How can a small protein grip a surface where acidic side chains and exposed loop backbone lie among aromatic and aliphatic groups? Polar atoms that give up water need new partners, while nonpolar ones need a close fit. This site on a bacterial core-binding (CB) domain-containing protein poses that problem to an 86-residue minibinder.

Target: MKPTEDWIKDWRYGVDPNLEKSVSEGLIEIFKDFWLWANLDTKSKSTQQRYSAALHALGGYLIEQIGNSTIYSGTTQDFLAGYIDAGEGPLIYQDNEGWQNELDTVCRKLYKYLGSQC

Starting binder: MSEERIRELFNLENRQRIGREAVEALGDDASERDRKRLERWIRNVLLVYLYKLLGGAPFDLSDYDGEPERQRRALRIAVRIVEAAA

Backbone model:
């Protein structure tokens, strides 16, 4: 349910395996800390499933975007923030508005967490 | 172009503006919902463009040849706006 290193195997696209692994590890660390910050272990199973699915989809989307470029400025947090700083997540669920709305809600809370770490 | 200039060109405000301008330039009769979804898609692609520039790699429009024509047209316009501002 909560983020684990097992998610990294789902984010292997093969374009740049070393960068994909490095950024994936950084994302998992951020998502684990976010999970604790938001007290998600105390929420209903349904709520935990929604956050888990959203974070997993967000991570997969971000790693897919890496391509042949490196994350300039050196932080996974900055890379993540750029995709969620508009009060919504990236467009992942084009055919399911409900799922997209759930992703956007989670991304909004995740962005609040990132701002709290300044 | 400097990293600082690149990051300014692709900051949130500019990505939002470029997305709006590109979609408006299409001049189609799409719904407000469809226009906003295209704007979001363009904004996300502009982040790929940002990271290509920061990494010293070319941004290649042909990577999007598999996307619908409406999206490709909007993206070409967005790239022209970026190039004009650079």
């Amino acid at each position: 349910m909560k983020p684990t290193e097992d998610w990294i195997k789902d984010w292997r696209y093969g374009v740049d395996p070393n960068l994909e692994k490095s950024v994936s590890e950084g994302l998992i660390e951020i998502f684990k800390d976010f999970w604790l910050w938001a007290n998600l272990d105390t929420k209903s199973k349904s709520t935990q499933q929604r956050y888990s699915a959203a974070l997993h989809a967000l991570g997969g989307y971000l790693i897919e975007q890496i391509g042949n470029s490196t994350i300039y400025s050196g932080t996974t947090q900055d890379f993540l923030a750029g995709y969620i700083d508009a009060g919504e997540g990236p467009l992942i669920y084009q055919d399911n508005e409900g799922w997209q709305n759930e992703l956007d809600t989670v991304c909004r809370k995740l962005y609040k967490y990132l701002g709290s770490q300044c | 172009m400097s990293e600082e200039r690149i990051r300014e060109l692709f900051n949130l405000e500019n990505r939002q503006r470029i997305g709006r301008e590109a979609v408006e330039a299409l001049g189609d009769d799409a719904s407000e919902r469809d226009r906003k979804r295209l704007e979001r898609w363009i904004r996300n692609v502009l982040l790929v463009y940002l990271y290509k520039l920061l990494g010293g790699a070319p941004f290649d429009l042909s990577d999007y040849d598999g996307e619908p024509e409406r999206q490709r047209r909007a993206l070409r316009i967005a790239v022209r706006i970026v190039e004009a501002a650079a």

All structures here are modeled, so every effect on binding is a prediction rather than a measurement. Residues belong to the binder unless marked as the target's.

What do R37H and A57M do together? R37, in helix 3, lies against target L91 and hydrogen-bonds to the backbone of target Q94, while loop residue A57 has no regular partner. The predicted effect is about neutral, and the starting design stays. H37 keeps only the packing, M57 meets target S69, and N44 leaves target P90, so gains and losses may cancel.

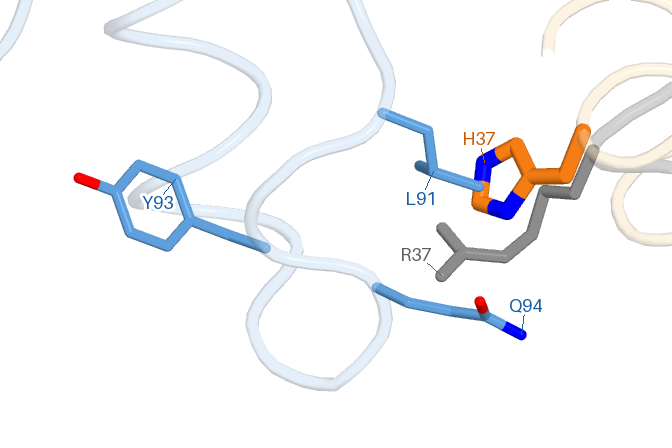
R37H near target L91, Y93 and Q94, with the old side chain gray, the new one orange and target residues blue. Throughout, dashed lines are the polar contacts of just the one model drawn; the text counts only contacts that most of the models share.

What if R33A and K52A shorten two helix 3 residues, one salt-bridged to target E97 and the other resting on target S69? The predicted effect is negative. No reliable binding arrangement emerges; losing the bridge may matter, but this trial cannot separate the mutations.

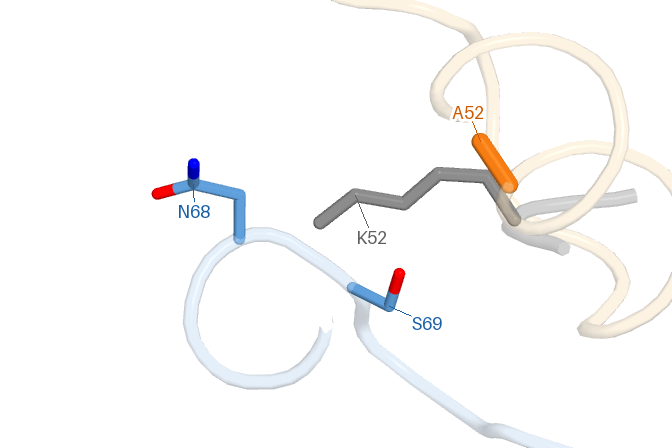
K52A beside target N68 and S69.

How does D63R fare, at a loop position with no lasting target contact? Its predicted effect is strongly positive, making this the best design so far. R63 hydrogen-bonds to target Q65, and its length and positive charge probably suit the neighborhood of target E64 better than aspartate does.

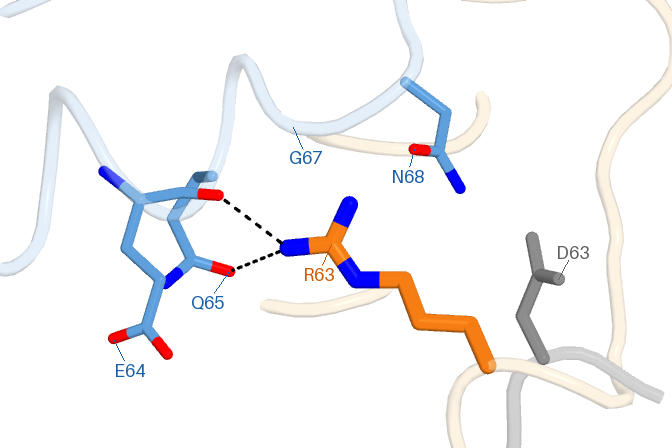
D63R near target E64, Q65 and N68.

What follows from R43G and K52G? R43 forms a salt bridge with target E88, while K52 touches target S69 and bonds to the backbone of target N68. The predicted effect is strongly negative. The bridge disappears and G52 only grazes target S69; two flexible glycines may also destabilize helix 3.

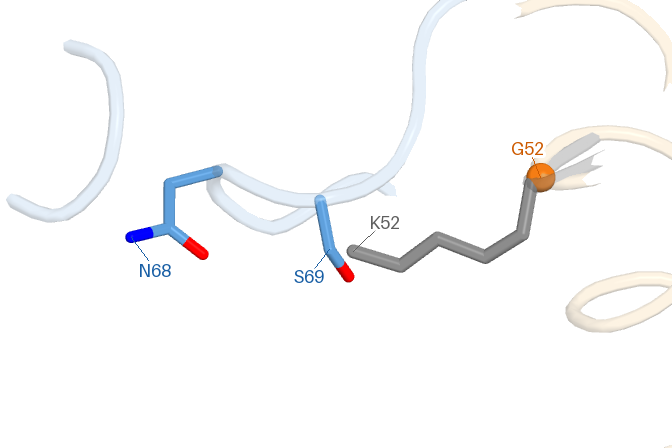
K52G beside target N68 and S69.

What does R40W do in helix 3? R40 pairs with target E88 and D104, bonds to the backbone of target G89, and lies against target E88, L91 and Q100. A large negative effect is predicted. The binder has no dependable placement, plausibly because a bulky, neutral ring cannot satisfy two carboxylates.

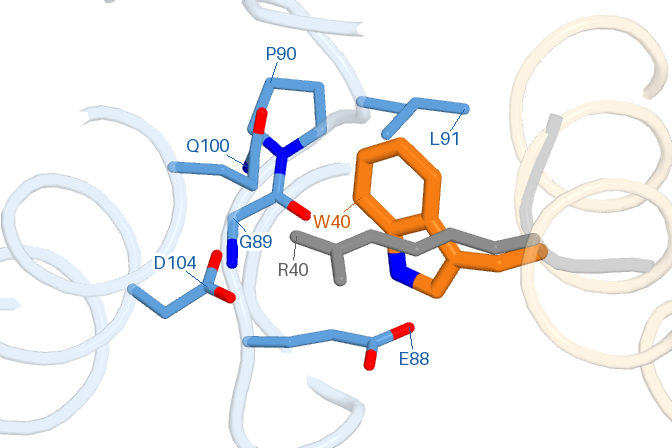
R40W overlaid on the earlier pose, with target E88, G89, L91 and D104.

How do V48Q and R63D compare with a helix 3 valine that skims target Q65 and Y83 and an arginine bonded to target Q65? The predicted effect is strongly negative. Q48 now bonds to target Q65, but D63 disengages, R15 loses its bond to target G82, and N44 loses target P90 and L91. Reversing the earlier gain probably contributes.

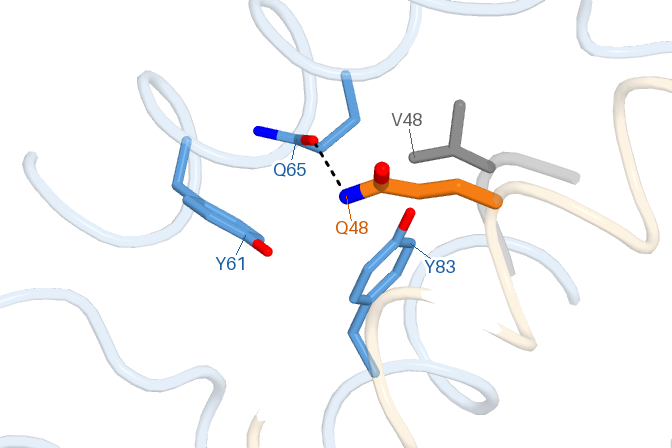
V48Q among target Y61, Q65 and Y83.

What about R37K and L47V, where R37 bonds to the backbone of target Q94 and L47, also in helix 3, covers target G82 and Y83? The predicted effect is positive, and both mutations carry forward. Those contacts persist, while N44 gains target Y83 and K52 stops resting on target S69. The smaller valine may let the helix settle differently, though neither mutation can take sole credit.

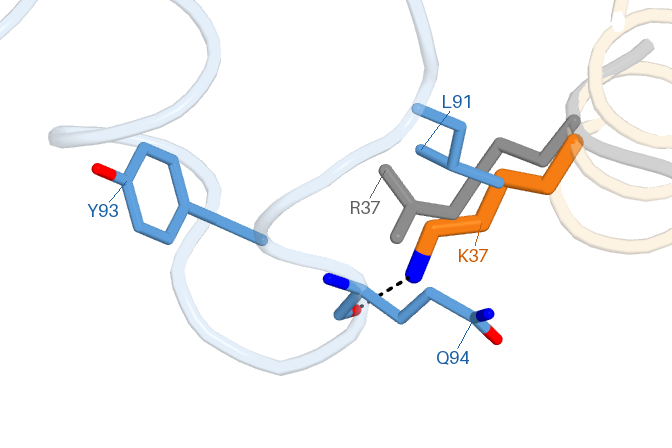
R37K near target L91, Y93 and Q94.

What happens with L54F, at a helix 3 position lacking a steady partner? The effect is predicted to be negative. F54 reaches target S73, an added contact that does not explain the decline.

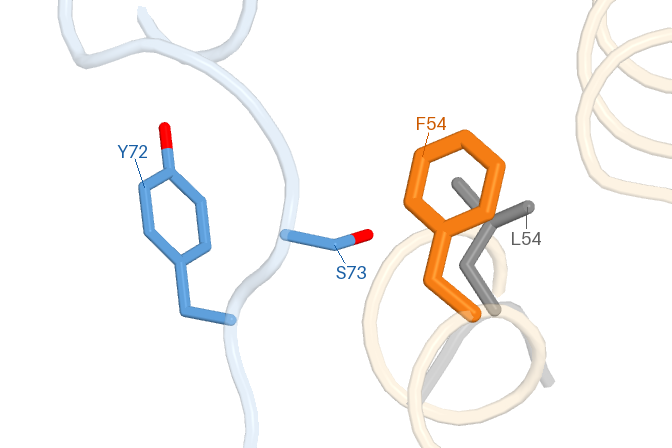
L54F beside target Y72 and S73.

How does the binder respond to R7P and R40D? R7, in helix 1, brushes target S73, and R40 bridges target E88 and D104. The predicted effect is large and negative. The modeled placement is uncertain, but aspartate would be expected to repel those acids, and proline may disrupt helix 1.

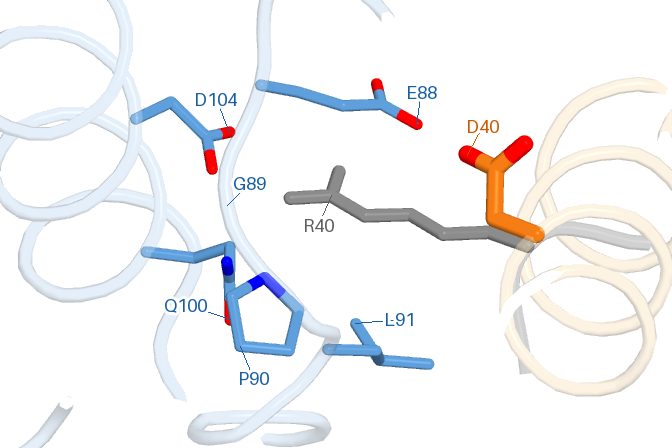
R40D overlaid on the earlier pose, with target E88, G89, L91 and D104.

What comes of N44K and R63K? N44, in helix 3, sits against target Y83 and P90 and bonds to the backbone of target L91; R63 bonds to the backbone of target E64 and Q65. The prediction is a strongly negative effect, with no trustworthy arrangement of the complex. Lysine may be too long for position 44, or a poor copy of arginine's branched hydrogen-bonding tip at 63.

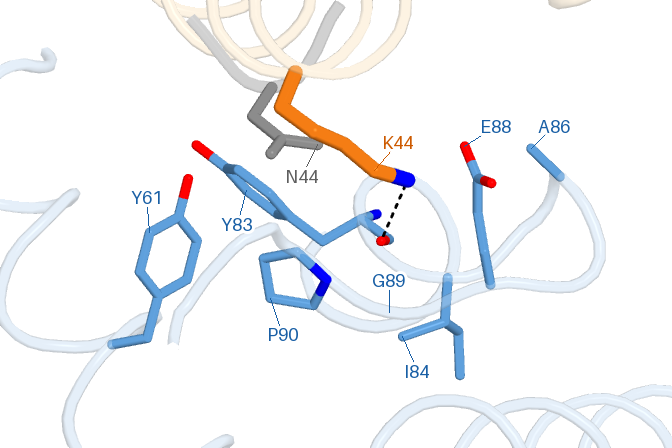
N44K among target Y83, E88 and P90.

What is the effect of R15L in helix 2, where arginine pairs with target D85? It is predicted to be strongly negative. The binder cannot be placed reliably, and since leucine offers neither charge nor side-chain hydrogen bonds, the missing salt bridge is the likely cause.

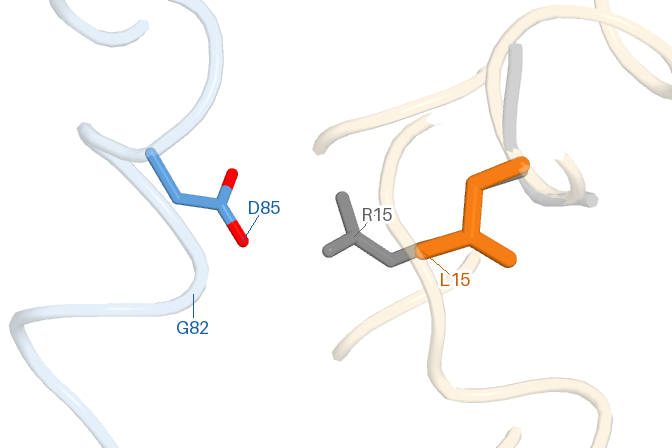
R15L overlaid on the earlier pose, with target G82 and D85.

Where do K52A and A57V lead, with K52 bonded to the backbone of target N68 and A57 still unengaged? The predicted effect is positive, and the pair joins the best design so far. A52 lightly touches target S69, and V57 grazes target N68 and T70. Such faint contacts hardly explain the gain, but the lysine appears dispensable here, which casts suspicion on R33A in the earlier pairing.

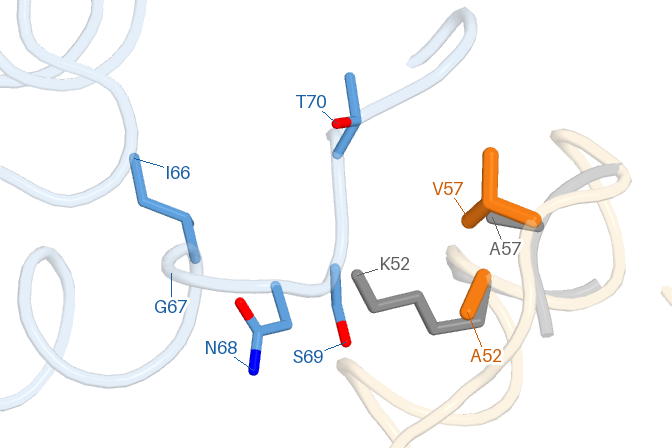
K52A and A57V near target N68, S69 and T70.

What if V47L comes with L54F? V47 rests on target Y83, and L54 now skims target Y72 and S73. A negative effect is predicted. L47 adds target G82 and Y51 adds target Y72, but F54 has no stable partner, R40 loses target Q100, and V48 and R63 lose contacts with target Q65. Extra bulk may shift the helix, although L54F was already unfavorable alone.

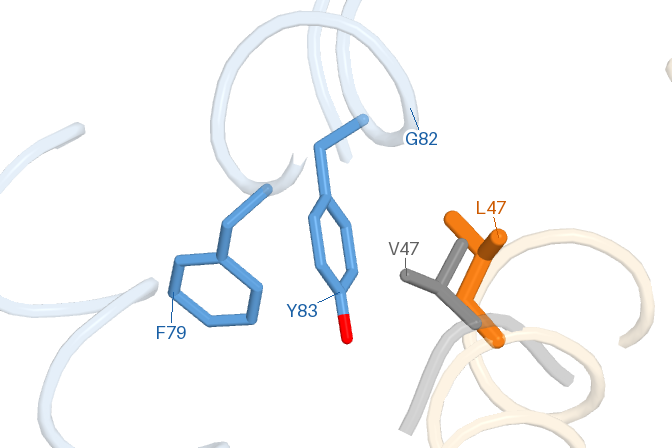
V47L near target F79, G82 and Y83.

How do Y51D and R63D fare? Y51, in helix 3, lies against target I71 and F79, while R63 holds the backbone of target E64 and Q65. Their predicted effect is strongly negative. No convincing complex results, perhaps because the pair removes aromatic packing and hydrogen bonds while bringing negative charge to an acidic surface.

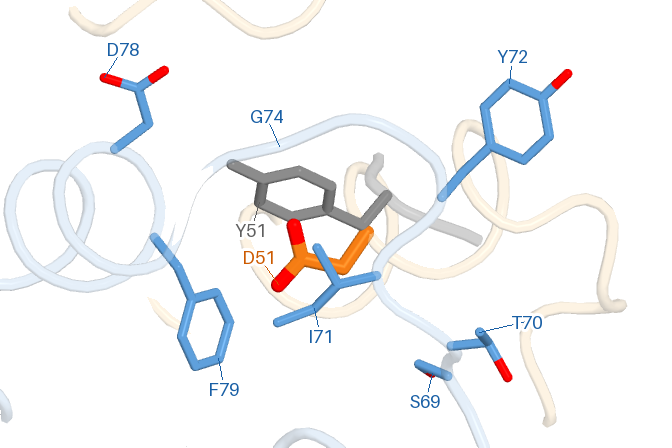
Y51D overlaid on the earlier pose, with target I71, D78 and F79.

And if Y51D comes with R33A, changing the same tyrosine and the partner of target E97? The predicted effect is again strongly negative. D51 touches target I71 and Y72 and hydrogen-bonds to target S69 and the backbone of target Y72 and S73. Yet it misses target F79, A33 makes no bridge, and V48 and R63 lose contacts with target Q65. The new bonds apparently cannot repay those losses.

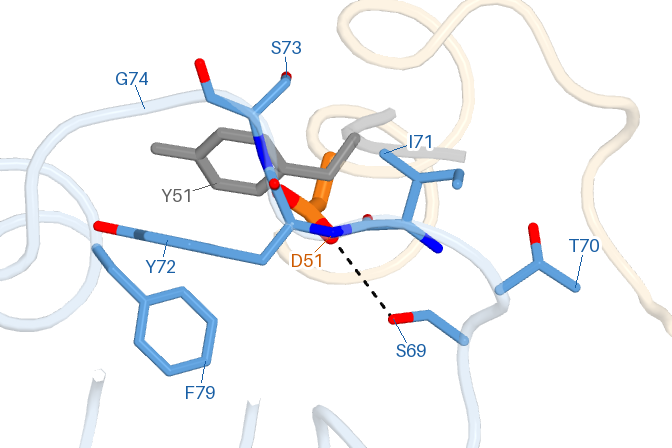
Y51D among target S69, I71, Y72, S73 and F79.

What do G19A and V48P bring? G19, in helix 2, makes no consistent contact, while V48 nestles against target Q65 and F79. The predicted effect is negative. A19 stays unengaged and P48 only brushes target Q65, S69 and Y83; proline probably loosens the packing and strains helix 3.

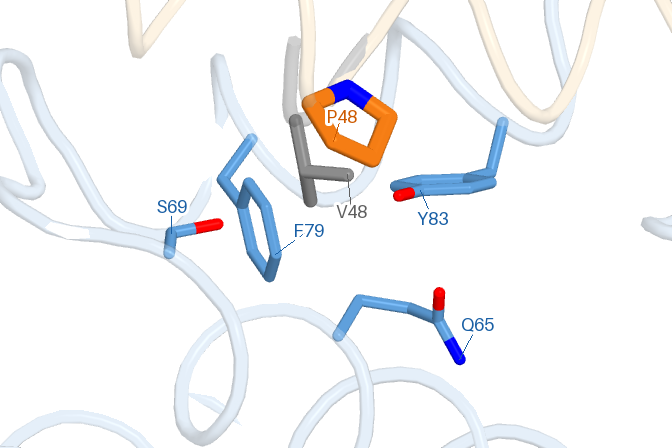
V48P near target Q65, S69, F79 and Y83.

What results from Y51L and D60L, where Y51 meets target I71 and F79 and loop residue D60 just reaches target N68? The pair has a large negative predicted effect. The binding geometry is unresolved; leucine may not fill the ring's space, but D60L could also be responsible.

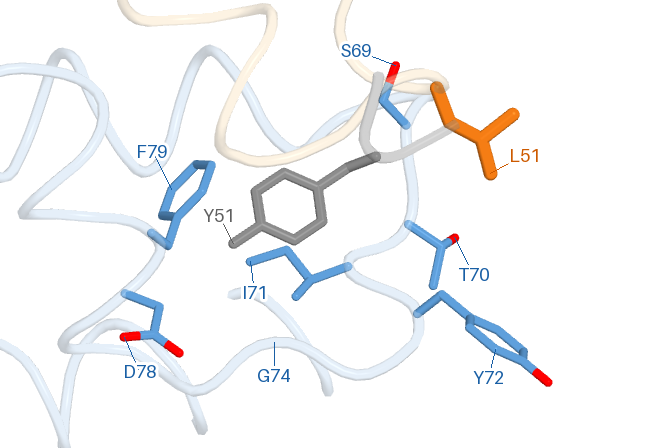
Y51L overlaid on the earlier pose, with target I71, Y72 and F79.

The best design overall carries R37K, L47V, K52A, A57V and D63R. Its interface is modeled with confidence, and the predicted effect relative to the start is strongly positive.

Final binder: MSEERIRELFNLENRQRIGREAVEALGDDASERDRKKLERWIRNVLVVYLYALLGGVPFDLSRYDGEPERQRRALRIAVRIVEAAA

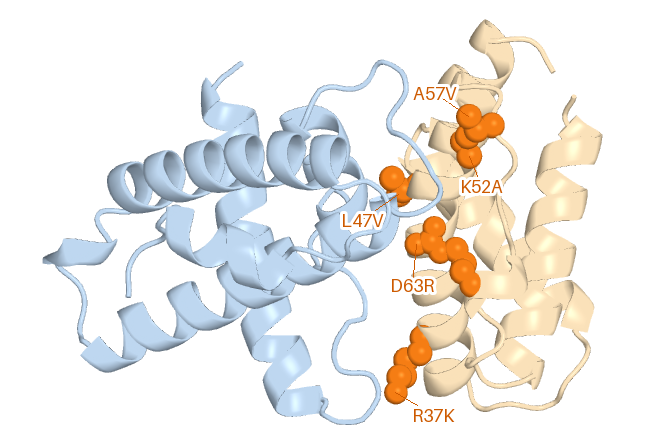
The final complex, with the target pale blue, the binder pale orange and side chains that differ from the start as orange spheres.

The predictions favor positive side chains facing this target's acids. The clearest cases are arginines: R40 between target E88 and D104, R15 at target D85, and R63 on the backbone of target E64 and Q65. R33 and R43 add bridges to target E97 and E88, though their value is inferred only from paired mutations. Exposed target backbone also finds hydrogen-bond partners in K37, at target Q94, and the compact amide of N44, at target L91.

For the nonpolar patch, the favored design sets small valines at 47 and 48 against target Y83 and F79, and aromatic Y51 against target I71 and F79, while position 52 can be as small as alanine. The predictions argue against trading R15 or R40 for hydrophobic residues, placing phenylalanine at 54 or leaving aspartate at 63. With less certainty about individual causes, they also disfavor aspartate at 40 or 51 and new glycines or prolines in the helices.